# Design review: a minibinder for an OmpH family protein

The target is an OmpH family outer membrane protein from a Bacteroidales bacterium.

Target sequence: MKKIALTLCLAFAAFIGAQAQNVCYIDTEEILATVPEYQRVQDQLNKLADSYRTTLEDELNAVDKLYKDYQNKKASLSASERQRLEEEIITKERAVKTKQNTYFGEDGVMANKSEELLAPIKEKLQAAIDAVAYRYNCSLIIDLAITTGIVYRDSRYDLTDEVIEYLNK

Starting binder sequence: DKEELKREMIEIIEQVIRAKRLVRRSSSGGGGGVNAVLAKYFVNQILYILLKRLRFLRRRYAIADEDEDEDEDEDE

The predicted pose of the binder on its target:
């Protein structure tokens, strides 16, 4: 009785320990294409970036014009007038550099706004991925959208549609 | 001056190289992940301005180099 029960417990423990671990994969580009909030965030960020680029372009064009006008009349200017205009040109170009870093720098406006607007989408996507990974016993999920060098994959482990279905609930 | 202009041009070139690496990664990754499409678009906007600034600084450097050569010849 006790030896048979111990044998069954050891066999059951060995069976549990031999459960298959799956490597699964998804395509986050395909998933995100189904999320209207993601499209709206892309549009908002693209419009903001284009506005900042236009501002910088206009200011740099103004600096370029000032420089060309200066070069054309430089010979007729006094030394003090030349110094004043050169300082103005340098100052305005540096203002463009500073503004570019403010908009597009590492901790700039675009980086912070992107993180703010994308954070809730990233959270929903990760929750969906985690739920699908648990349901299908995935120990690893590879994102096909950002991974190169995959020379073989079994289509049975593509969980892209399952993640899309989770997000649409 | 000329040395400060050279330093700024080198800094811009480094930023261009970094931005181009991000564009290549976005393209070969197929725009995957939450950030990939946005990274590609933002990087193209940044590249446009960086290259425009670089062209402006190159013109200033070339003129500064010519002016320095003229002053040396006049002193001799």
């Amino acid at each position: 009785m006790k030896k048979i029960a111990l044998t069954l417990c050891l066999a059951f423990a060995a069976f549990i320990g031999a459960q298959a671990q799956n490597v699964c994969y998804i395509d986050t580009e395909e998933i995100l294409a189904t999320v209207p909030e993601y499209q709206r965030v892309q549009d908002q960020l693209n419009k903001l970036a284009d506005s900042y680029r236009t501002t910088l372009e206009d200011e740099l064009n103004a600096v370029d014009k000032l420089y060309k006008d200066y070069q054309n009349k430089k010979a007729s200017l006094s030394a003090s007038e030349r110094q004043r205009l050169e300082e103005e040109i340098i100052t305005k170009e540096r203002a463009v550099k500073t503004k570019q870093n403010t908009y597009f720098g590492e901790d700039g406006v675009m980086a912070n706004k992107s993180e703010e607007l994308l954070a809730p989408i990233k959270e929903k996507l990760q929750a969906a991925i985690d739920a699908v990974a648990y349901r299908y016993n995935c120990s690893l999920i590879i994102d096909l959208a950002i991974t190169t060098g995959i020379v073989y994959r079994d289509s049975r482990y593509d969980l892209t549609d399952e993640v899309i279905e989770y997000l649409n609930k | 001056d000329k040395e400060e202009l050279k330093r700024e041009m080198i800094e811009i070139i480094e930023q261009v190289i970094r931005a181009k690496r991000l564009v290549r990664r976005s393209s070969s990754g197929g725009g995957g992940g939450v950030n990939a499409v946005l990274a590609k678009y933002f990087v193209n906007q940044i590249l446009y301005i960086l290259l425009k600034r670089l062209r402006f600084l190159r013109r200033r450097y070339a003129i500064a180099d010519e002016d320095e050569d003229e002053d040396e010849d006049e002193d001799e």

All structures and binding effects described here are computed rather than measured.

## Round 1: I46L and F56I

Between the starting design and the I46L/F56I variant, the better predicted binder is the variant, which becomes the current lead. Binder L46 keeps target F104 and adds target Q100. Binder F56 lies against target V63, D64, Y67 and E93, whereas the smaller I56 retains only D64. Elsewhere, binder Q15, Q45 and I49 gain contacts while binder E4 and R53 lose salt bridges. A closer central fit may outweigh those losses, though neither substitution is tested alone.

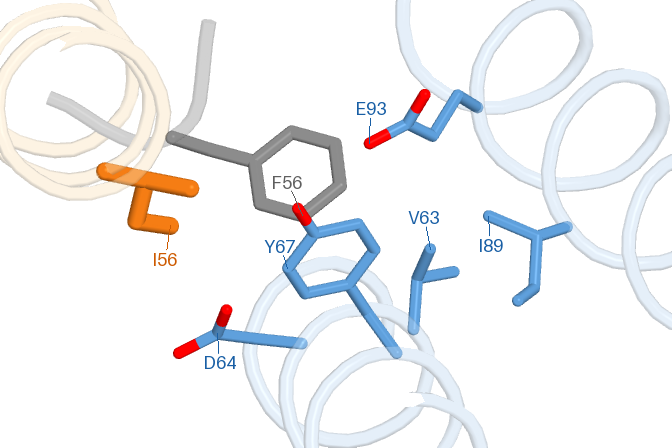
F56I beside target V63, D64, Y67, I89 and E93, with the old side chain gray, the new one orange and target residues blue. These views use one predicted model apiece and draw its polar contacts as dashes; a bond that most other predictions lack is treated as absent in the text.

## Round 2: L46Y and R60E

When L46Y and R60E are introduced, the modelled complex is far weaker. The variant cannot be placed reliably, so any explanation rests on the old contacts. Binder R60 forms a salt bridge with target E93, which glutamate would probably repel, and tyrosine may be too bulky beside target Q100 and F104.

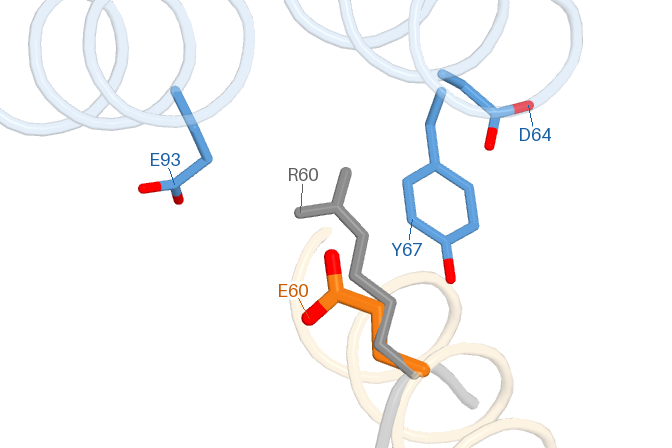
R60E with target D64, Y67 and E93.

## Round 3: S27T and Y41F

Introduce S27T and Y41F and there is little shift in predicted binding, so neither is kept. Without its hydroxyl, the binder's ring at 41 stays on target N46 but trades target A49 for Q42 and L45, apparently an even exchange. Binder T27 only grazes target I146, where serine has no stable partner.

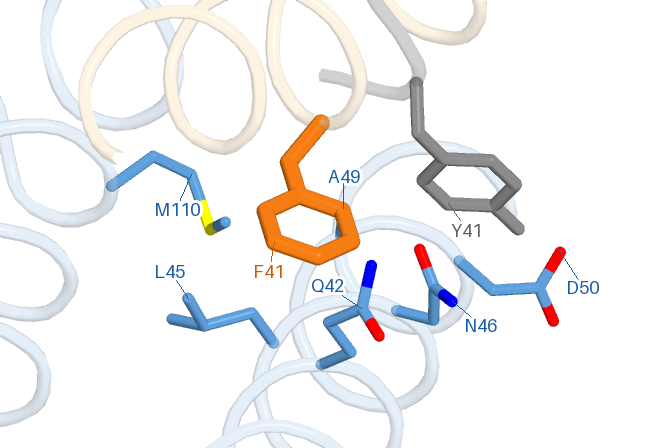
Y41F among target Q42, L45, N46, A49, D50 and M110.

## Round 4: E8Y and R25F

As a result of E8Y and R25F, predicted affinity is lost. Binder E8 pairs with the positive charge of target K97, while the neutral tyrosine merely brushes target R94. Binder position 25 has no lasting contact in either form. The missing salt bridge is the likelier cause, although R25F could affect the binder's own helix.

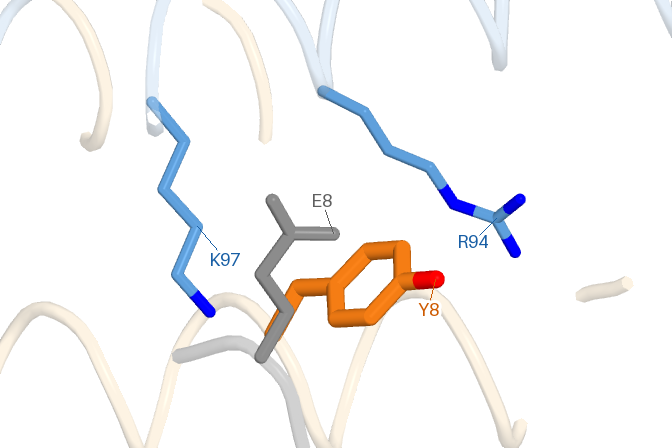
E8Y near target R94 and K97.

## Round 5: V37P and R60W

With V37P and R60W, affinity is expected to increase, and both join the current lead. Binder R60 contacts target Y67 and E93; tryptophan spreads across target V63, Y67, I89 and E93 and hydrogen bonds to D64. Binder R53 also regains its salt bridge with target E93. Binder position 37 stays marginal, so the broad indole ring is the more plausible contributor, though the pair is not separated.

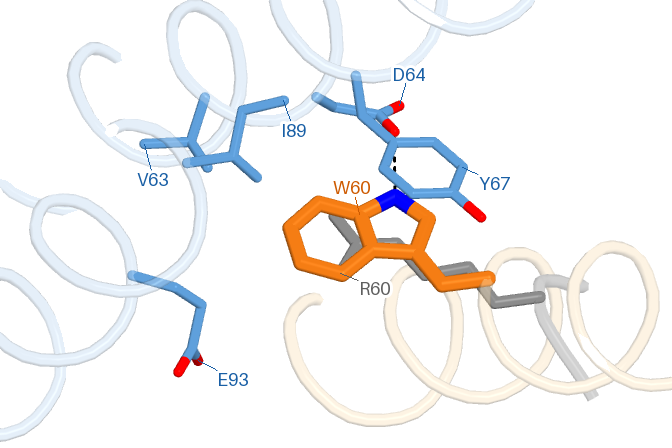
R60W with target V63, D64, Y67, I89 and E93.

## Round 6: F42L, I49L and R59N

Of the current lead and the F42L/I49L/R59N variant, neither is clearly the better predicted binder, and the lead stands. Binder L42 keeps target M110 but leaves F104. Binder L49 picks up that same ring while giving up target E57, L60 and Q100. Binder N59 loses a salt bridge to target D64 but also removes a positive charge near target K68, so these effects may cancel.

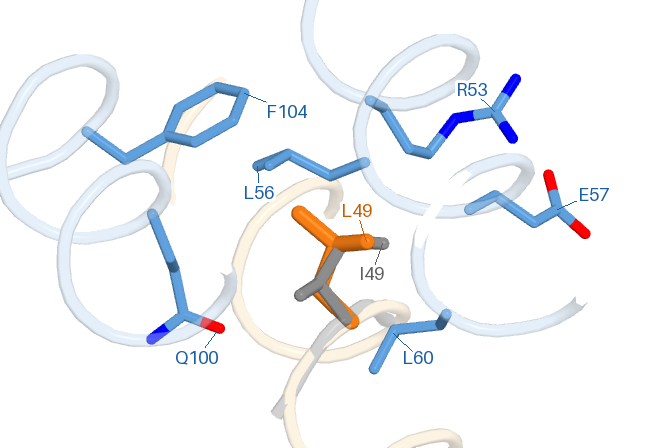
I49L among target R53, L56, E57, L60, Q100 and F104.

## Round 7: L38F, R53Q and R59L

Once L38F, R53Q and R59L are in place, the predicted complex is much weaker. Binder R53 lies along target L60 and K97, pairs with E93 and hydrogen bonds to Q100; the shorter, uncharged glutamine keeps only L60. Binder F38 shifts from target Q42 and L118 toward M110 and S114, and binder L59 loses target D64. Dismantling the arginine network at 53 looks costly, but all three substitutions may contribute.

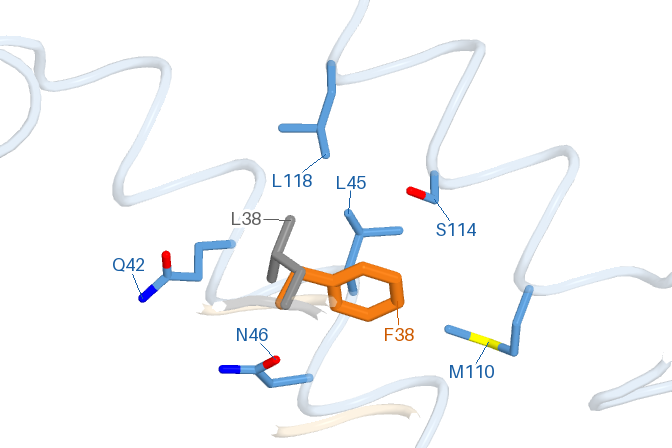
L38F with target Q42, L45, N46, M110, S114 and L118.

## Round 8: L38I, R59V and W60F

Make L38I, R59V and W60F together and computed binding hardly moves, leaving the lead unchanged. Binder I38 keeps the leucine's partners and adds target Y38, while binder V59 disengages. Binder F60 holds target Y67 and I89 and adds I90, but loses V63, E93 and the hydrogen bonds. A smaller aromatic ring seems adequate in this combination.

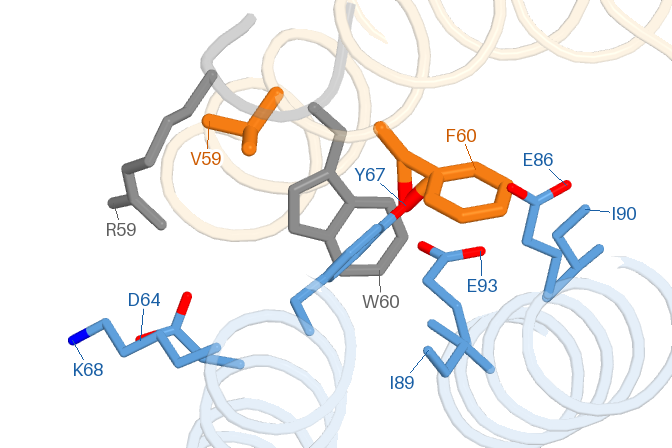
W60F and R59V with target D64, Y67, K68, E86, I89, I90 and E93.

## Round 9: E8T, E11Y and I56E

E8T, E11Y and I56E bring a large loss of predicted affinity. No trustworthy structure emerges for this complex. In the current lead, binder E8 and E11 both pair with target K97, and the variant removes both charges. Binder I56 rests on target L60 and D64, where glutamate would face a hydrophobic side chain and another acid. Either problem could account for the result.

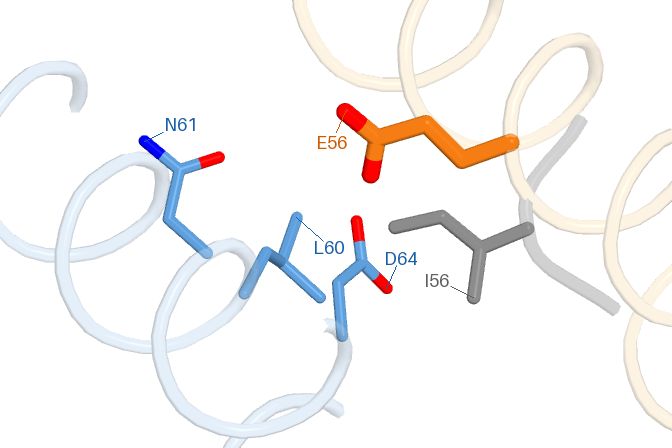
I56E near target L60, N61 and D64.

## Round 10: E4G and S28E

Given E4G and S28E, affinity is predicted to stay about level, and neither is retained. Glycine removes the salt bridge from binder E4 to target R94, while binder position 28 skims target T148 before and after. That ion pair appears dispensable, perhaps because water competes well for exposed charges.

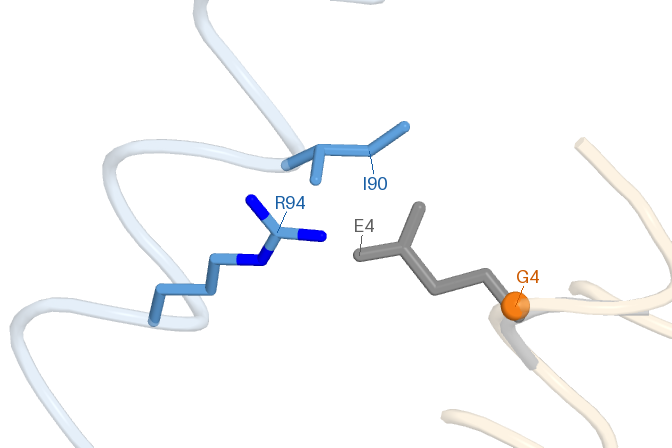
E4G beside target I90 and R94.

## Round 11: L38F and K52I

Between the current lead and the L38F/K52I variant, the predictions favor neither, so the lead remains. This time binder F38 keeps target Q42, L45 and L118 and adds Y38 and V41. Binder I52 still covers target E57 and L60 but lacks the lysine's hydrogen bond to N61. Phenylalanine can apparently fit at 38, making it an unlikely sole cause of the decline in round 7.

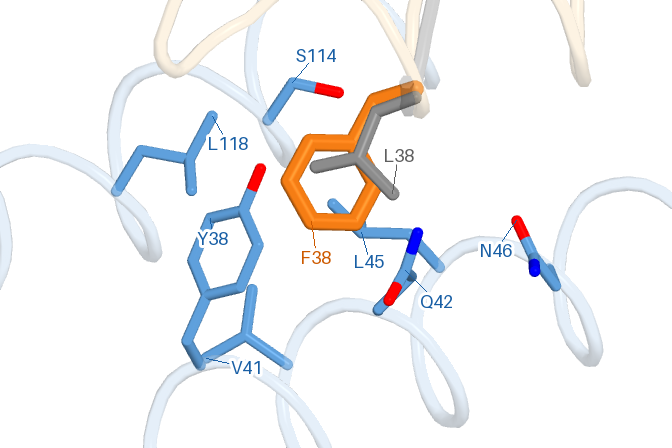
L38F among target Y38, V41, Q42, L45, N46, S114 and L118.

## Round 12: E8W and G32L

When E8W and G32L are introduced, the computed complex is weaker. Binder W8 lies against target I90 and E93 in place of the salt bridge to K97. In the binder's loop, L32 reaches target L125, and the G33 backbone bonds to target D143. The new contacts may not repay the lost charge pair, or the loop may need glycine's flexibility at 32.

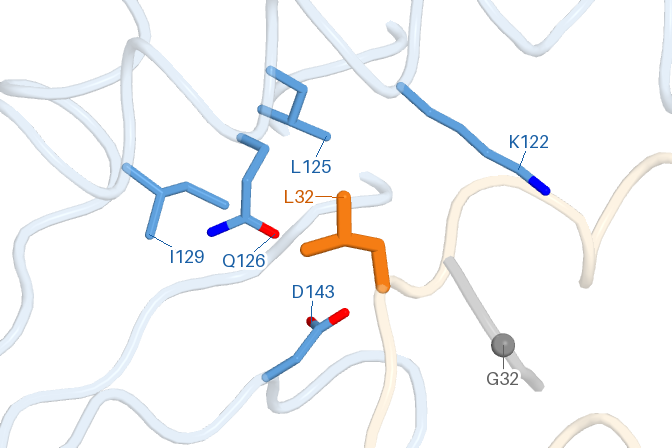
G32L with target K122, L125, Q126, I129 and D143, the old binder overlaid on the new pose.

## Round 13: G33P, L38I and I63V

Introduce G33P, L38I and I63V and predicted binding improves; all three enter the current lead. Binder P33 settles onto target T28 and I146, which glycine only brushes. Binder I38 keeps target Q42, L45 and L118, and binder V63 draws back from target Q71. Proline may help by adding contact and stiffening the loop, but its share is not isolated.

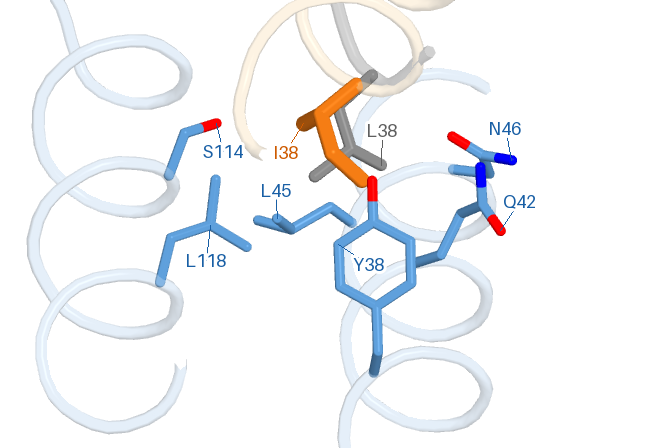
L38I with target Y38, Q42, L45, N46, S114 and L118.

## Round 14: I38V and Y48P

As a result of I38V and Y48P, modelled affinity falls. The shorter binder V38 no longer reaches target Q42. Binder Y48 rests on target R53 and E57 and hydrogen bonds to the latter, whereas proline holds neither. Proline also lacks a backbone amide hydrogen and may distort the middle of the binding helix.

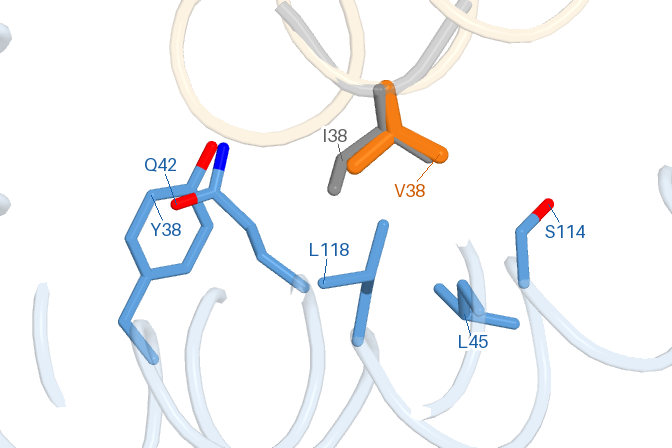
I38V among target Y38, Q42, L45, S114 and L118.

## Round 15: E4R, F42N and A64D

With E4R, F42N and A64D, expected affinity stays roughly put, and the lead is unchanged. Binder N42 keeps target M110 and exchanges contact with F104 for a hydrogen bond to S114. Binder R4 pairs with target E93 but sits near the positive R94, and binder D64 scarcely meets the target. Gains and losses plausibly balance.

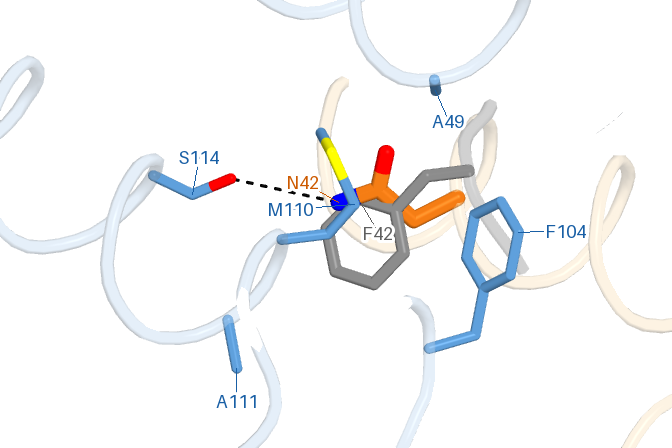
F42N with target A49, F104, M110, A111 and S114.

## Round 16: Y48K and E74I

Neither the current lead nor the Y48K/E74I variant has a clear predicted advantage, so the lead stays. Binder K48 lies against target R53 despite their like charges, but loses target E57. Binder position 74 remains off the interface. The tyrosine thus seems replaceable, which points to proline or the shortened residue 38 as the problem in round 14.

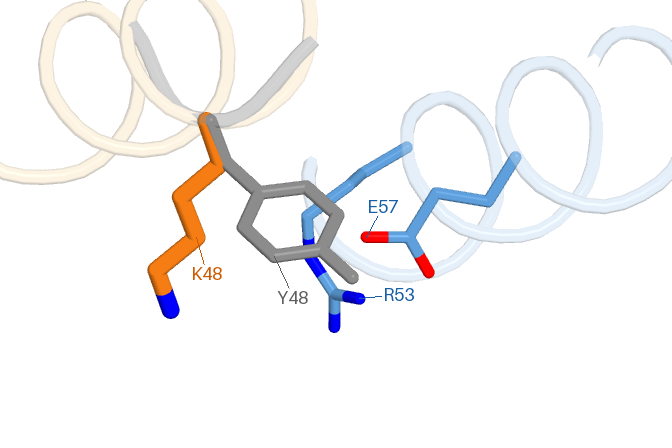
Y48K beside target R53 and E57.

## Round 17: N35T and R53Q

With N35T and R53Q introduced, the predicted complex is weaker. Binder T35 swaps a hydrogen bond to target K122 for contact with L118. Binder Q53 again keeps target L60 while losing E93, K97 and Q100. Both variants carrying R53Q decline, which suggests that the arginine matters, although neither tests it alone.

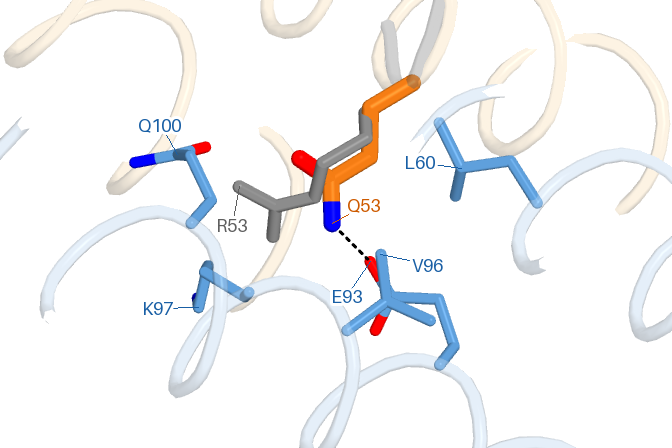
Binder R53Q with target L60, E93, V96, K97 and Q100.

## Round 18: Q45E, I49L and R59Y

Combine Q45E, I49L and R59Y and the result is a steep decline in predicted binding. Binder E45 gains a salt bridge to target R53 but sits close to the acidic target D50, which binder Y41 no longer contacts. Binder L49 trades target L60 and Q100 for F104, and binder Y59 leaves target D64 to rest on K68. Round 6 tolerates I49L and the loss of that salt bridge, so suspicion falls on the new charge at 45, without excluding the tyrosine.

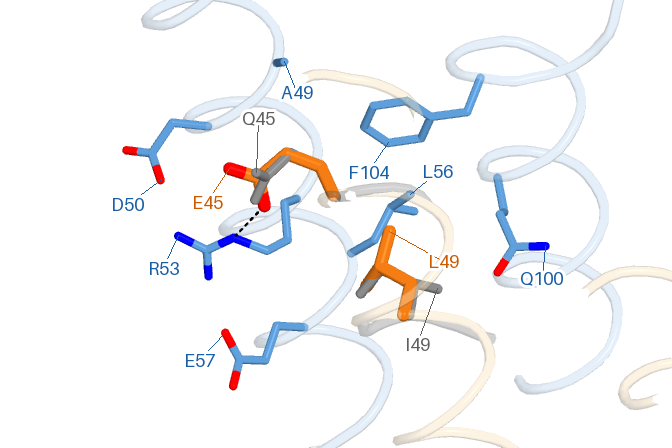
I49L and Q45E with target A49, D50, R53, L56, E57, Q100 and F104.

## The final design and what the target wants

The best design is the lead from round 13, predicted to bind far better than the start. It carries G33P, V37P, L38I, I46L, F56I, R60W and I63V.

Final binder sequence: DKEELKREMIEIIEQVIRAKRLVRRSSSGGGGPVNAPIAKYFVNQLLYILLKRLRILRRWYAVADEDEDEDEDEDE

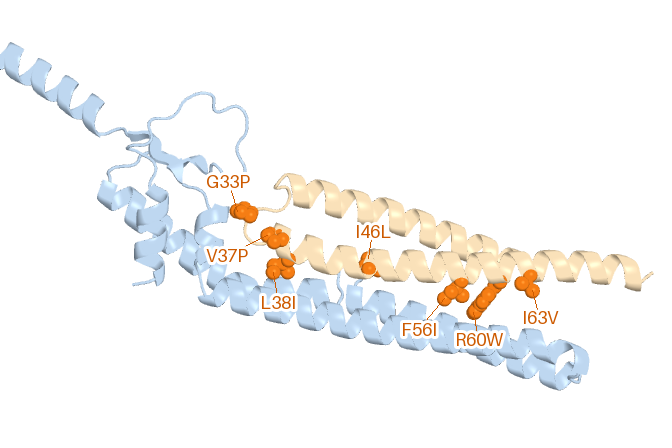
The final complex, with the target pale blue, the binder pale orange and side chains that differ from the start as orange spheres.

The predictions favor a hydrophobic stripe along the binder's second helix. It comprises isoleucine, leucine or phenylalanine at 38 against target L45 and L118, aliphatic residues at 46, 49 and 56 along target F104, L56 and L60, and an aromatic ring at 60 over target Y67 and I89. Binder P33 and V34 extend this surface into the loop.

The favored polar residues are acids at binder 8 and 11 facing target K97, arginine at binder 53 linking target E93 and Q100, and neutral glutamine at binder 45. Binder positions 4, 41, 42, 48, 52 and 59 each accept some change. Because every round combines substitutions, these preferences are inferences.

The predictions disfavor designs that remove binder E8 or R53, put proline in the middle of the binding helix, or place glutamate at binder 45, 56 or 60, close to target D50, D64 and E93 respectively.